Minibinder variants against a Prochlorococcus thioesterase

The starting design is an 85-residue minibinder that lies along an exposed strand of its target, a Prochlorococcus protein of the 4-hydroxybenzoyl-CoA thioesterase family. Every complex described here is a computed model, and every binding outcome is a prediction drawn from such models.

Target sequence: MKKIWKINKVVLPQHSDHAGVMWHGTYFNWLEEGRIDALSKAGINYVDLTNYGFEMPLIETSVKYIKPLLLGEKITIETQFNISKSPKIKIYSKFVNESKNVLTKAEVTLTLINKNNFSIIRNRPDFISNAFLELNG

Starting binder sequence: GRKRVKISFPKKLRELVALAIRILSDPRVASYIVKNLPDALFLAKIIYRDGSVAYELYDGLRLVKELTYAEYLDYAADYDERYDQ

In silico complex, binder last:
């Protein structure tokens, strides 16, 4: 069973429009926070990646909007990783409220690159491959 | 070799997210997929709540062309080749 990484958020006034509905930019900010938190817990923070000459650009995004997120809702962001030898790093997320209803499903795909020449890393250094194994669970 | 070995990425990588936000802001949209293509283009598949599907090619936030399904598949193959599964 793959590992599920979790962070918790509350929809605040700065996240929503005047009707109390969360604006769509917040989805992507929270998706990013979720994967950064998981990566850090797996042994790599983004500063270390950048300092070692790597970047993980976003190359695909997909969102299924099921129900809006509303002002005051407590949201658990669940994140799962599907990482293989493929240069596509697939990340699946759900936004779940306190009642266990899934409000949003999202998928993002990252790739790992050399930040200086922009080449795709196909042979990961050990510290990255070890963290990626932990992310997968 | 002596030539460039790197793969070019879009000038503004966050444009993919901005496009996705714009697409999802249409209340008729149920879901979407946006893919990063060569030459700073984006490939979008948009699924509407009534079940209809649109395939679109973007340069940043500017719609360049509405695609047939066959054209969409050709661009999707370019995406797959660039990121080699």
């Amino acid at each position: 069973m793959k590992k599920i990484w979790k962070i918790n958020k509350v929809v605040l006034p700065q996240h929503s429009d005047h009707a109390g509905v969360m604006w769509h930019g917040t989805y992507f900010n929270w998706l990013e926070e979720g994967r950064i938190d998981a990566l850090s817990k797996a042994g790599i923070n983004y500063v270390d990646l950048t300092n070692y000459g790597f970047e993980m650009p976003l190359i695909e995004t997909s969102v299924k909007y099921i129900k809006p997120l509303l002002l005051g809702e407590k949201i658990t962001i669940e994140t799962q990783f599907n990482i293989s030898k493929s240069p596509k790093i697939k990340i699946y997320s759900k936004f779940v409220n306190e009642s266990k209803n899934v409000l949003t499903k999202a998928e993002v795909t990252l790739t790992l690159i050399n930040k200086n020449n922009f080449s795709i890393i196909r042979n990961r250094p050990d510290f990255i491959s070890n963290a990626f194994l932990e992310l997968n669970g | 070799g002596r030539k460039r070995v790197k793969i070019s990425f879009p000038k503004k990588l966050r444009e993919l997210v901005a496009l996705a936000i714009r697409i999802l802001s249409d209340p008729r949209v149920a879901s979407y997929i946006v893919k990063n293509l060569p030459d700073a283009l984006f490939l979008a598949k948009i699924i509407y709540r009534d079940g209809s599907v649109a395939y679109e090619l973007y340069d940043g936030l500017r719609l360049v062309k509405e695609l047939t399904y066959a054209e969409y598949l050709d661009y999707a193959a370019d995406y797959d080749e660039r990121y080699d599964q």

The binder's first strand, from Ala30 to Asn36, pairs through backbone hydrogen bonds with target Ile59, Thr61, Val63 and Tyr65. Its first helix runs from target Pro57 and Phe118 to His24 and Phe28, while its second helix faces target Ile59, Glu60 and Lys88. This design is the first incumbent. All mutations are in the binder, and each variant is built on the current incumbent and compared with it.

Tyr83Asp, in the second helix, makes the modelled interaction far weaker. The tyrosine rests against target Ile59, Lys88, Thr111 and Ile120, whereas the aspartate variant cannot be placed reliably. A short, charged side chain is probably a poor cover for this largely nonpolar patch.

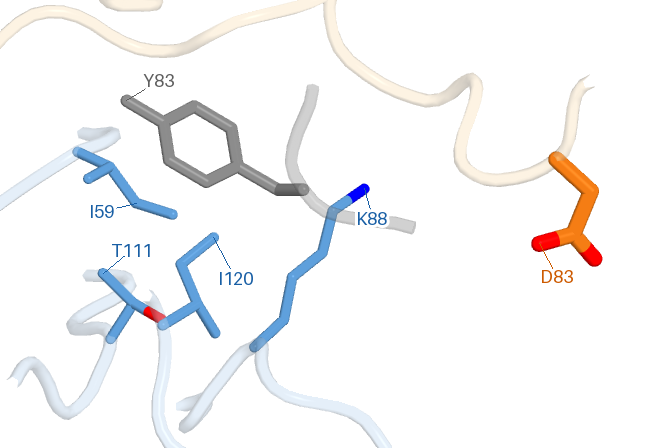
Tyr83Asp overlaid on the earlier pose, with the old side chain gray, the new one orange, and target Ile59, Lys88, Thr111 and Ile120 blue. Each close-up shows one of several predicted models, with close polar atoms joined by dashes; the text follows the consensus of the predictions, so the two can differ.

Ile7Leu, Arg14Tyr and Leu24Asn together leave the modelled interaction about level, and none is kept. In the first helix, Leu24 touches target His24, Val63 and Tyr65; asparagine gives up Val63 but hydrogen-bonds to His24. The new residues at 7 and 14 make no lasting contact. Binder Tyr32 gains a hydrogen bond to target Tyr65 as binder Ala30 loses one, so gains and losses may cancel.

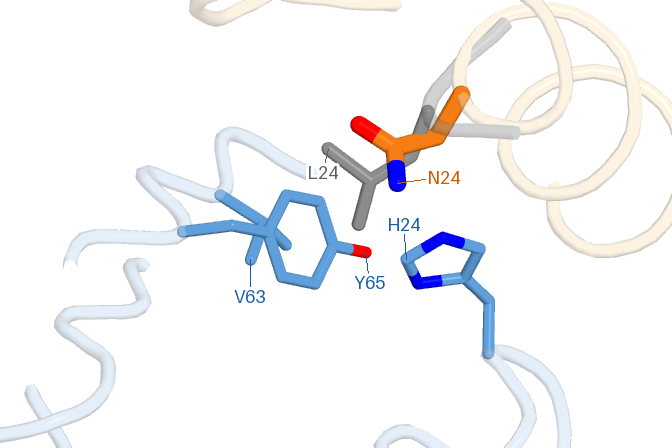
Leu24Asn beside target His24, Val63 and Tyr65.

With Ile33Asn, in the first strand, the modelled interaction gets stronger. Isoleucine merely leans on target Glu60 and Ser62, while asparagine hydrogen-bonds to both. An amide seems better suited than a hydrocarbon to these polar neighbours. This variant becomes the incumbent.

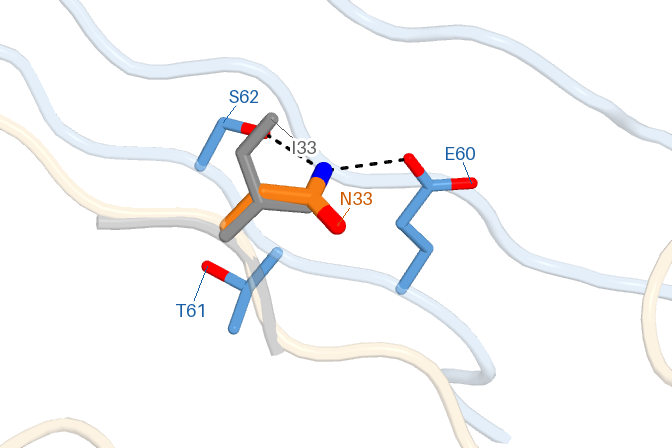
Ile33Asn opposite target Glu60, Thr61 and Ser62.

Combining Val17Tyr, Tyr79Ser and Asp84Gln weakens the modelled interaction greatly. Position 17, in the first helix, meets target Phe28 either way. In the second helix, serine loses the tyrosine's contacts with target Ile59, Glu60 and Lys88. In the tail, Gln84 trades a salt bridge with target Lys88 for a backbone hydrogen bond to target Arg122. The missing ring is a plausible cause, though it is not isolated.

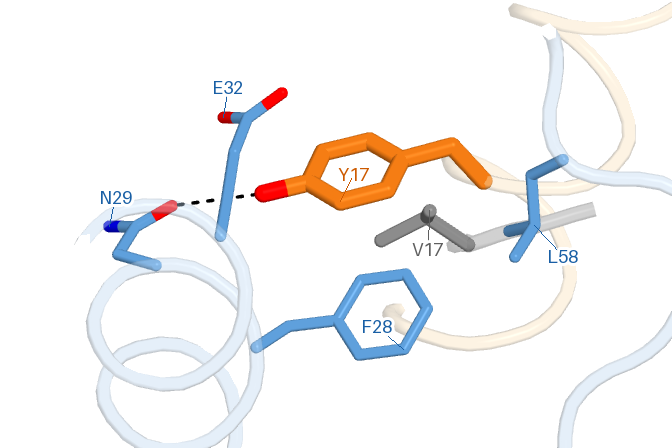
Val17Tyr near target Phe28, Asn29, Glu32 and Leu58.

Leu13Ile, Ile21Asn and Tyr83Glu give a weaker modelled interaction. Along the first helix, position 13 shifts from target Leu58 to Pro57, and position 21 keeps target Phe28 but loses Gly25. Glu83 retains only target Lys88 from the tyrosine's patch, and binder Asp84 loses its salt bridge. An acid at 83 again looks unsuitable, although the other mutations may contribute.

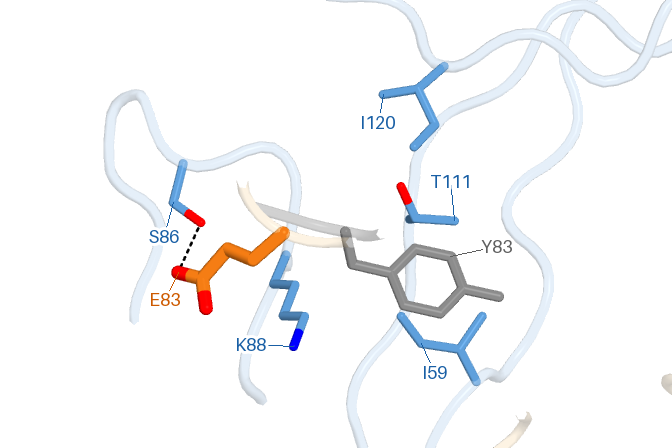
Tyr83Glu among target Ile59, Ser86, Lys88, Thr111 and Ile120.

Tyr32Trp, in the first strand, weakens the modelled interaction. Tryptophan keeps the contacts with target Thr61 and Val63, leaves Ser62, and reaches Phe28 and Tyr65, hydrogen-bonding to the latter. However, binder Leu16 loses target Ile59 and Thr61, and binder Ile21 loses Phe28. The larger ring may win its own contacts by crowding the first helix away.

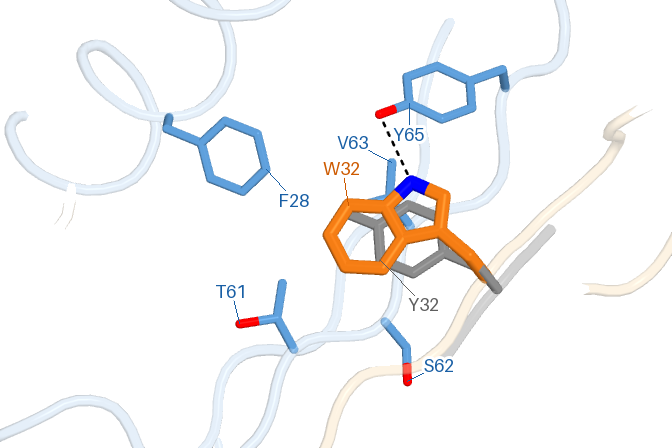
Tyr32Trp with target Phe28, Thr61, Ser62, Val63 and Tyr65.

When Lys6Thr, Asn33Phe and Val34Gly are made together, the modelled interaction becomes much weaker. Loop position 6 has no stable contact in either model. Phe33 touches target Ser62 but cannot supply the asparagine's hydrogen bonds. Gly34 keeps the backbone bond to target Thr61, yet glycine tends to loosen strands. Either strand mutation could account for the decline.

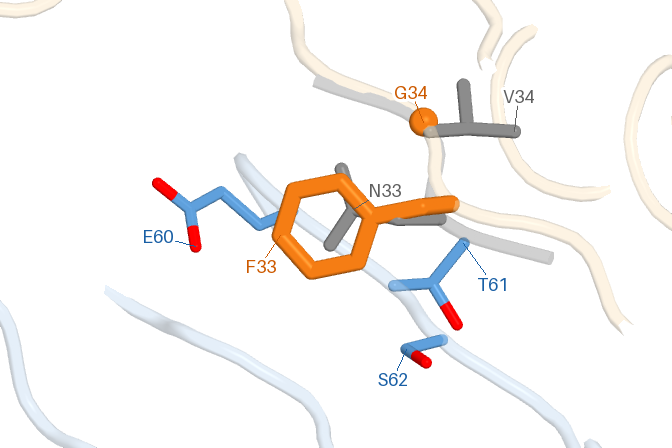
Asn33Phe and Val34Gly across from target Glu60, Thr61 and Ser62.

The variant with Ala30Arg, Lys35Thr and Asp84Ser has a far weaker modelled interaction. Position 30 keeps its backbone pairing with target Tyr65. Thr35 still touches target Glu60 but has no charge to pair with it, and Ser84 swaps the salt bridge to target Lys88 for a backbone bond to target Arg122. Losing these charge pairs is a likely explanation, with their shares unresolved.

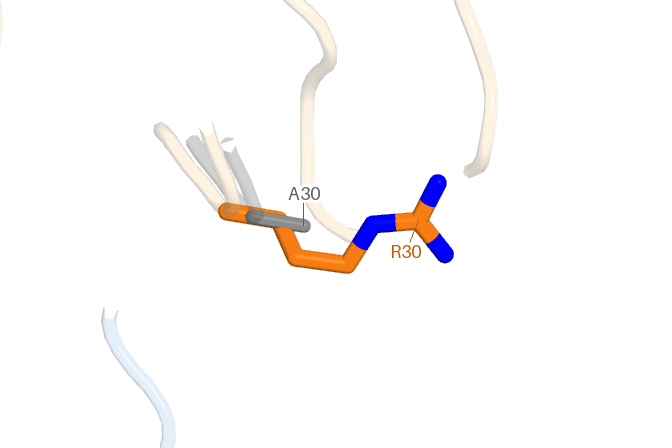
Ala30Arg, with no target residue near enough to draw.

Ile21Glu alone makes the modelled interaction weaker. Both side chains lie against target Gly25 and Phe28, so the contacts do not explain the difference. One possibility is the cost of holding a charge against a nonpolar helix surface.

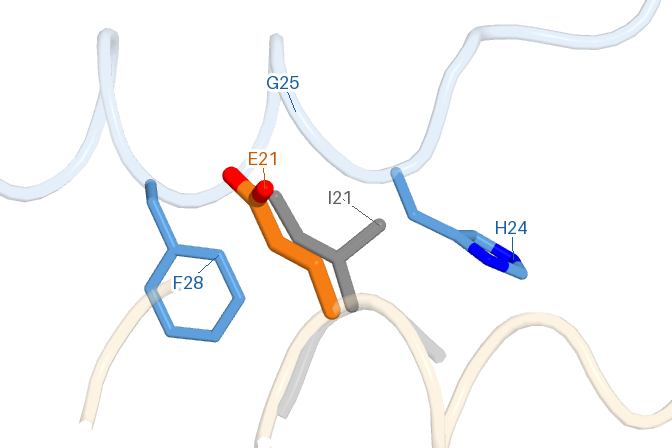
Ile21Glu beside target His24, Gly25 and Phe28.

With Tyr79Glu, Asp80Lys and Asp84Glu, the modelled interaction weakens. Glu79 forms a salt bridge with target Lys88, but gives up the ring's packing and puts a negative charge near target Glu60. Positions 80 and 84 both lose their bridges to Lys88. The new charge pair apparently does not repay these losses.

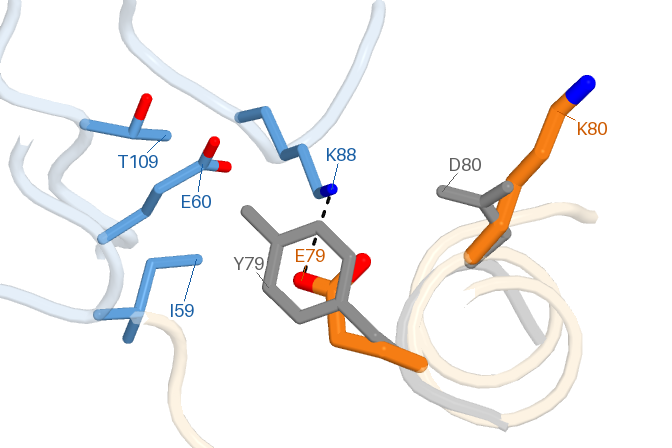
Tyr79Glu and Asp80Lys near target Ile59, Glu60, Lys88 and Thr109.

Phe9Tyr, Leu16Met and Tyr79Ala also yield a weaker modelled interaction. At the start of the first helix, Phe9 touches target Pro57, Ile113 and Phe118; tyrosine keeps only Pro57, perhaps because its hydroxyl fits that nonpolar site poorly. Met16 preserves the leucine's contacts with target Leu58, Ile59 and Thr61, while Ala79 no longer holds onto the target. Positions 9 and 79 are thus the likelier contributors.

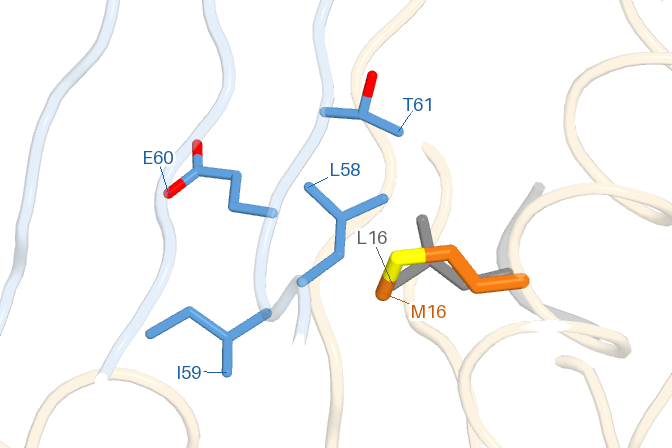
Leu16Met against target Leu58, Ile59, Glu60 and Thr61.

Under Ile7Val, Arg49Met and Tyr79Ala, the modelled interaction gets much weaker. The loop changes look minor: Val7 grazes target Phe118, and Met49 loses a faint contact with target Tyr65. Ala79 again removes the ring from target Ile59, Glu60 and Lys88, the clearest loss. The contacts do not show why this drop exceeds the previous one.

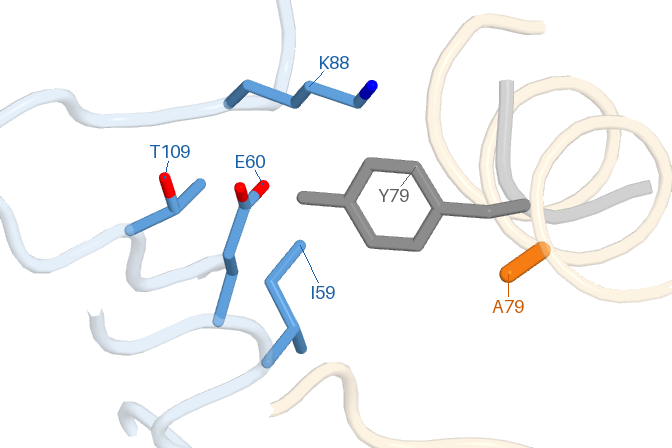
Tyr79Ala facing target Ile59, Glu60, Lys88 and Thr109.

Val34Arg by itself sharply weakens the modelled interaction. Valine sits within the paired strand, its backbone bonded to target Thr61, and with arginine no dependable binding arrangement emerges. A long, charged side chain may be hard to accommodate without disturbing the pairing or the binder's fold.

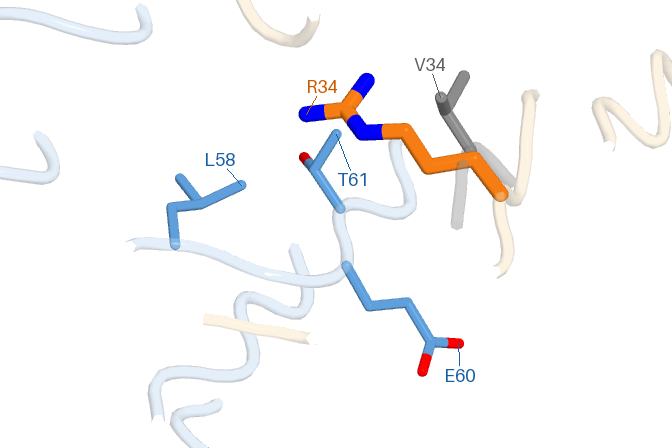
Val34Arg overlaid on the earlier pose, with target Leu58, Glu60 and Thr61.

Together, Tyr32Ile, Val34Ser and Tyr79Gly make the modelled interaction weaker. The backbone bonds at 32 and 34 survive, but Ile32 lacks the tyrosine's packing against target Thr61, Ser62 and Val63, and Gly79 makes no lasting contact. Binder Lys35 and Asp84 also lose their salt bridges. Backbone pairing seems unable to make up for lost side-chain support. The incumbent still carries only Ile33Asn.

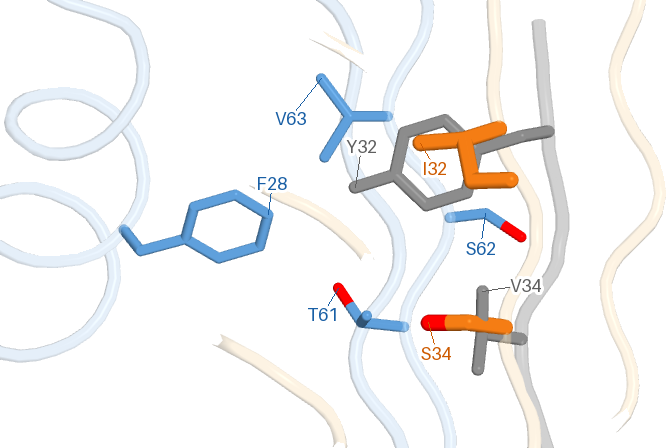
Tyr32Ile and Val34Ser near target Phe28, Thr61, Ser62 and Val63.

Leu13Ser, Asn36Leu and Tyr79Phe give a stronger modelled interaction. Ser13 stays against target Leu58 and adds a hydrogen bond to its backbone. Leu36 keeps the backbone bond and packing with target Ile59, now offering it a nonpolar partner. Phe79 still covers target Ile59 and Glu60, without the hydrogen bond to Glu60 or the Lys88 contact, which suggests that the ring matters more than the hydroxyl. No single mutation can take the credit, and all three pass into the new incumbent.

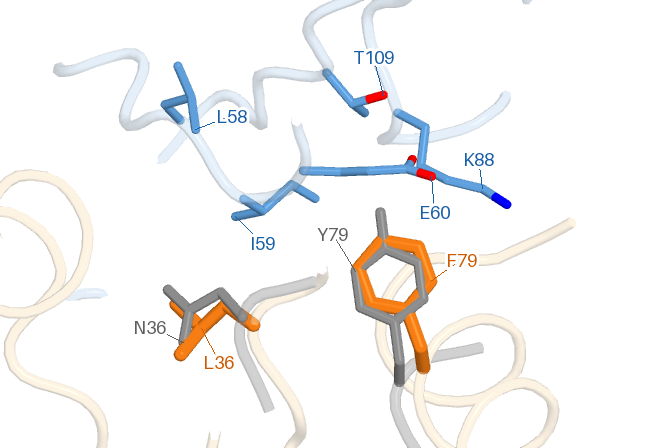
Tyr79Phe and Asn36Leu with target Leu58, Ile59, Glu60, Lys88 and Thr109.

Ser25Arg, in the first helix, leaves the modelled interaction essentially unchanged. Either residue only brushes target His24, so the longer side chain appears to find nothing useful to hold. Serine stays.

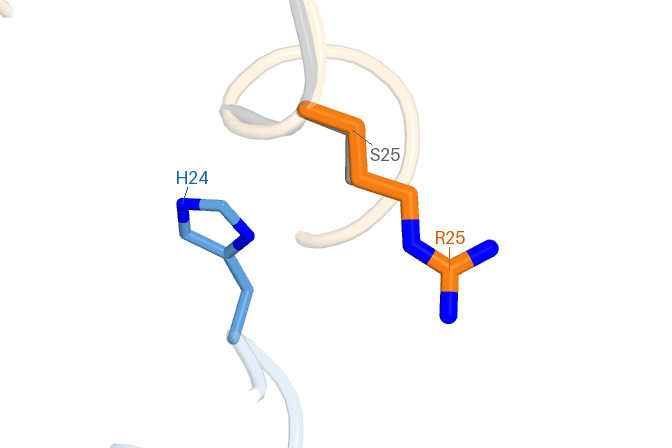
Ser25Arg next to target His24.

After Ile21Gln, the modelled interaction holds about steady. Glutamine keeps target Phe28 but loses His24 and Gly25, while binder Phe79 and Asp84 gain packing against target Lys88. Tolerance of this neutral amide suggests that charge was the difficulty with glutamate, although that was tested on an earlier incumbent. Isoleucine stays.

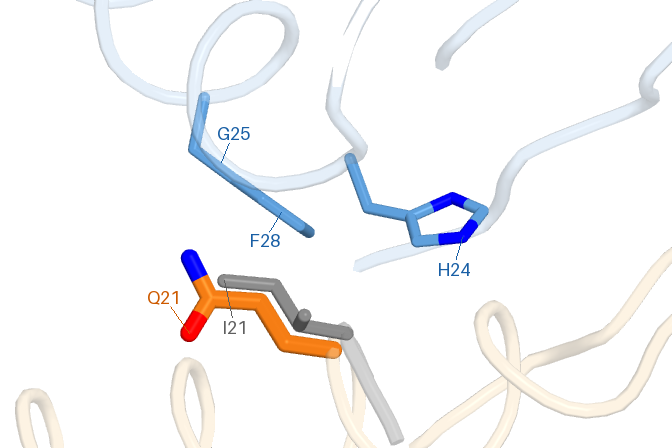
Ile21Gln beside target His24, Gly25 and Phe28.

Ser8Asp, Leu24Gly and Tyr32Leu together strengthen the modelled interaction. In the opening loop, Asp8 settles against target Phe118, which serine only grazes. Gly24 gives up packing with target His24, Tyr27 and Tyr65 but bonds to His24 through its backbone. Leu32 keeps its bond and packing with target Val63 and exchanges target Thr61 for Tyr65. Elsewhere, binder Phe9 reaches target Ile120, binder Pro10 meets target Ile113, and binder Arg49 hydrogen-bonds to the backbone of target Tyr65. Smaller residues at 24 and 32 may let the binder seat more closely, though no mutation is isolated. All three are kept.

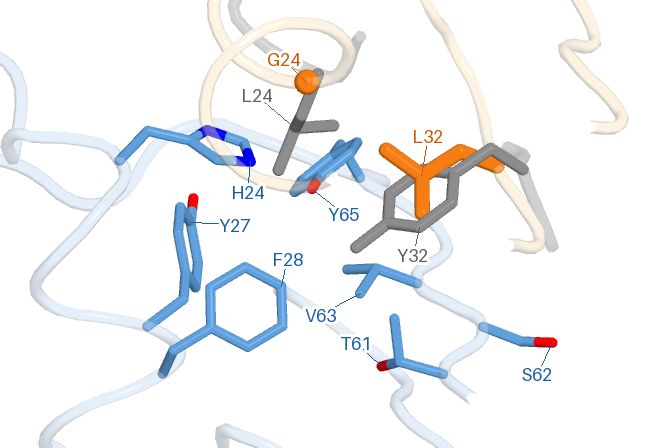
Tyr32Leu and Leu24Gly with target His24, Tyr27, Phe28, Thr61, Val63 and Tyr65.

This incumbent is the best design of the series, with a modelled interaction far stronger than that of the start. It carries Ser8Asp, Leu13Ser, Leu24Gly, Tyr32Leu, Ile33Asn, Asn36Leu and Tyr79Phe.

Final binder sequence: GRKRVKIDFPKKSRELVALAIRIGSDPRVASLNVKLLPDALFLAKIIYRDGSVAYELYDGLRLVKELTYAEYLDYAADFDERYDQ

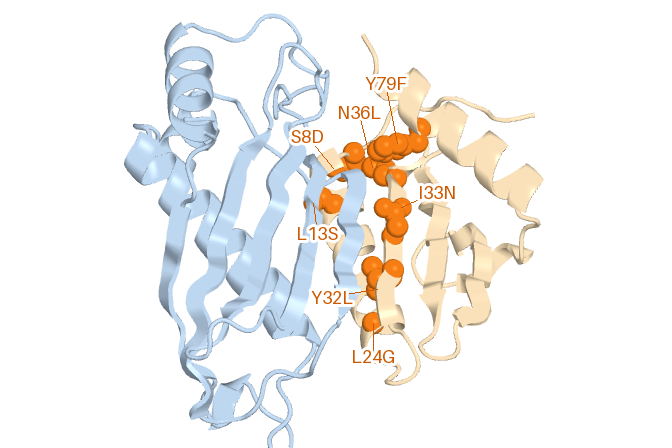
The whole final complex, with the target pale blue, the binder pale orange and the side chains that differ from the start as orange spheres.

For this target, the predictions favor a binder strand paired with target residues 59 to 65, with side chains matched to their neighbours. That means asparagine at binder position 33 for target Glu60 and Ser62, the only gain traced to a single mutation, and lysine at 35 for Glu60. Moderately sized nonpolar residues appear to suit 32, 34 and 36.

On the binder's first helix, the favored design places Phe9 among target Pro57, Ile113 and Phe118, Ser13 at the backbone of target Leu58, Leu16 against the target strand, and uncharged residues over target Phe28. Position 24 can do without a large side chain. On the second helix and tail, the predictions favor aromatic rings at 79 and 83 over target Ile59, with aspartates at 80 and 84 pairing with target Lys88.

The predictions argue most directly against aspartate at binder position 83, arginine at 34, glutamate at 21 and tryptophan at 32. With less certainty, since the evidence comes from combined mutations, they also disfavor removing the ring at 79 or breaking the salt bridges to target Glu60 and Lys88.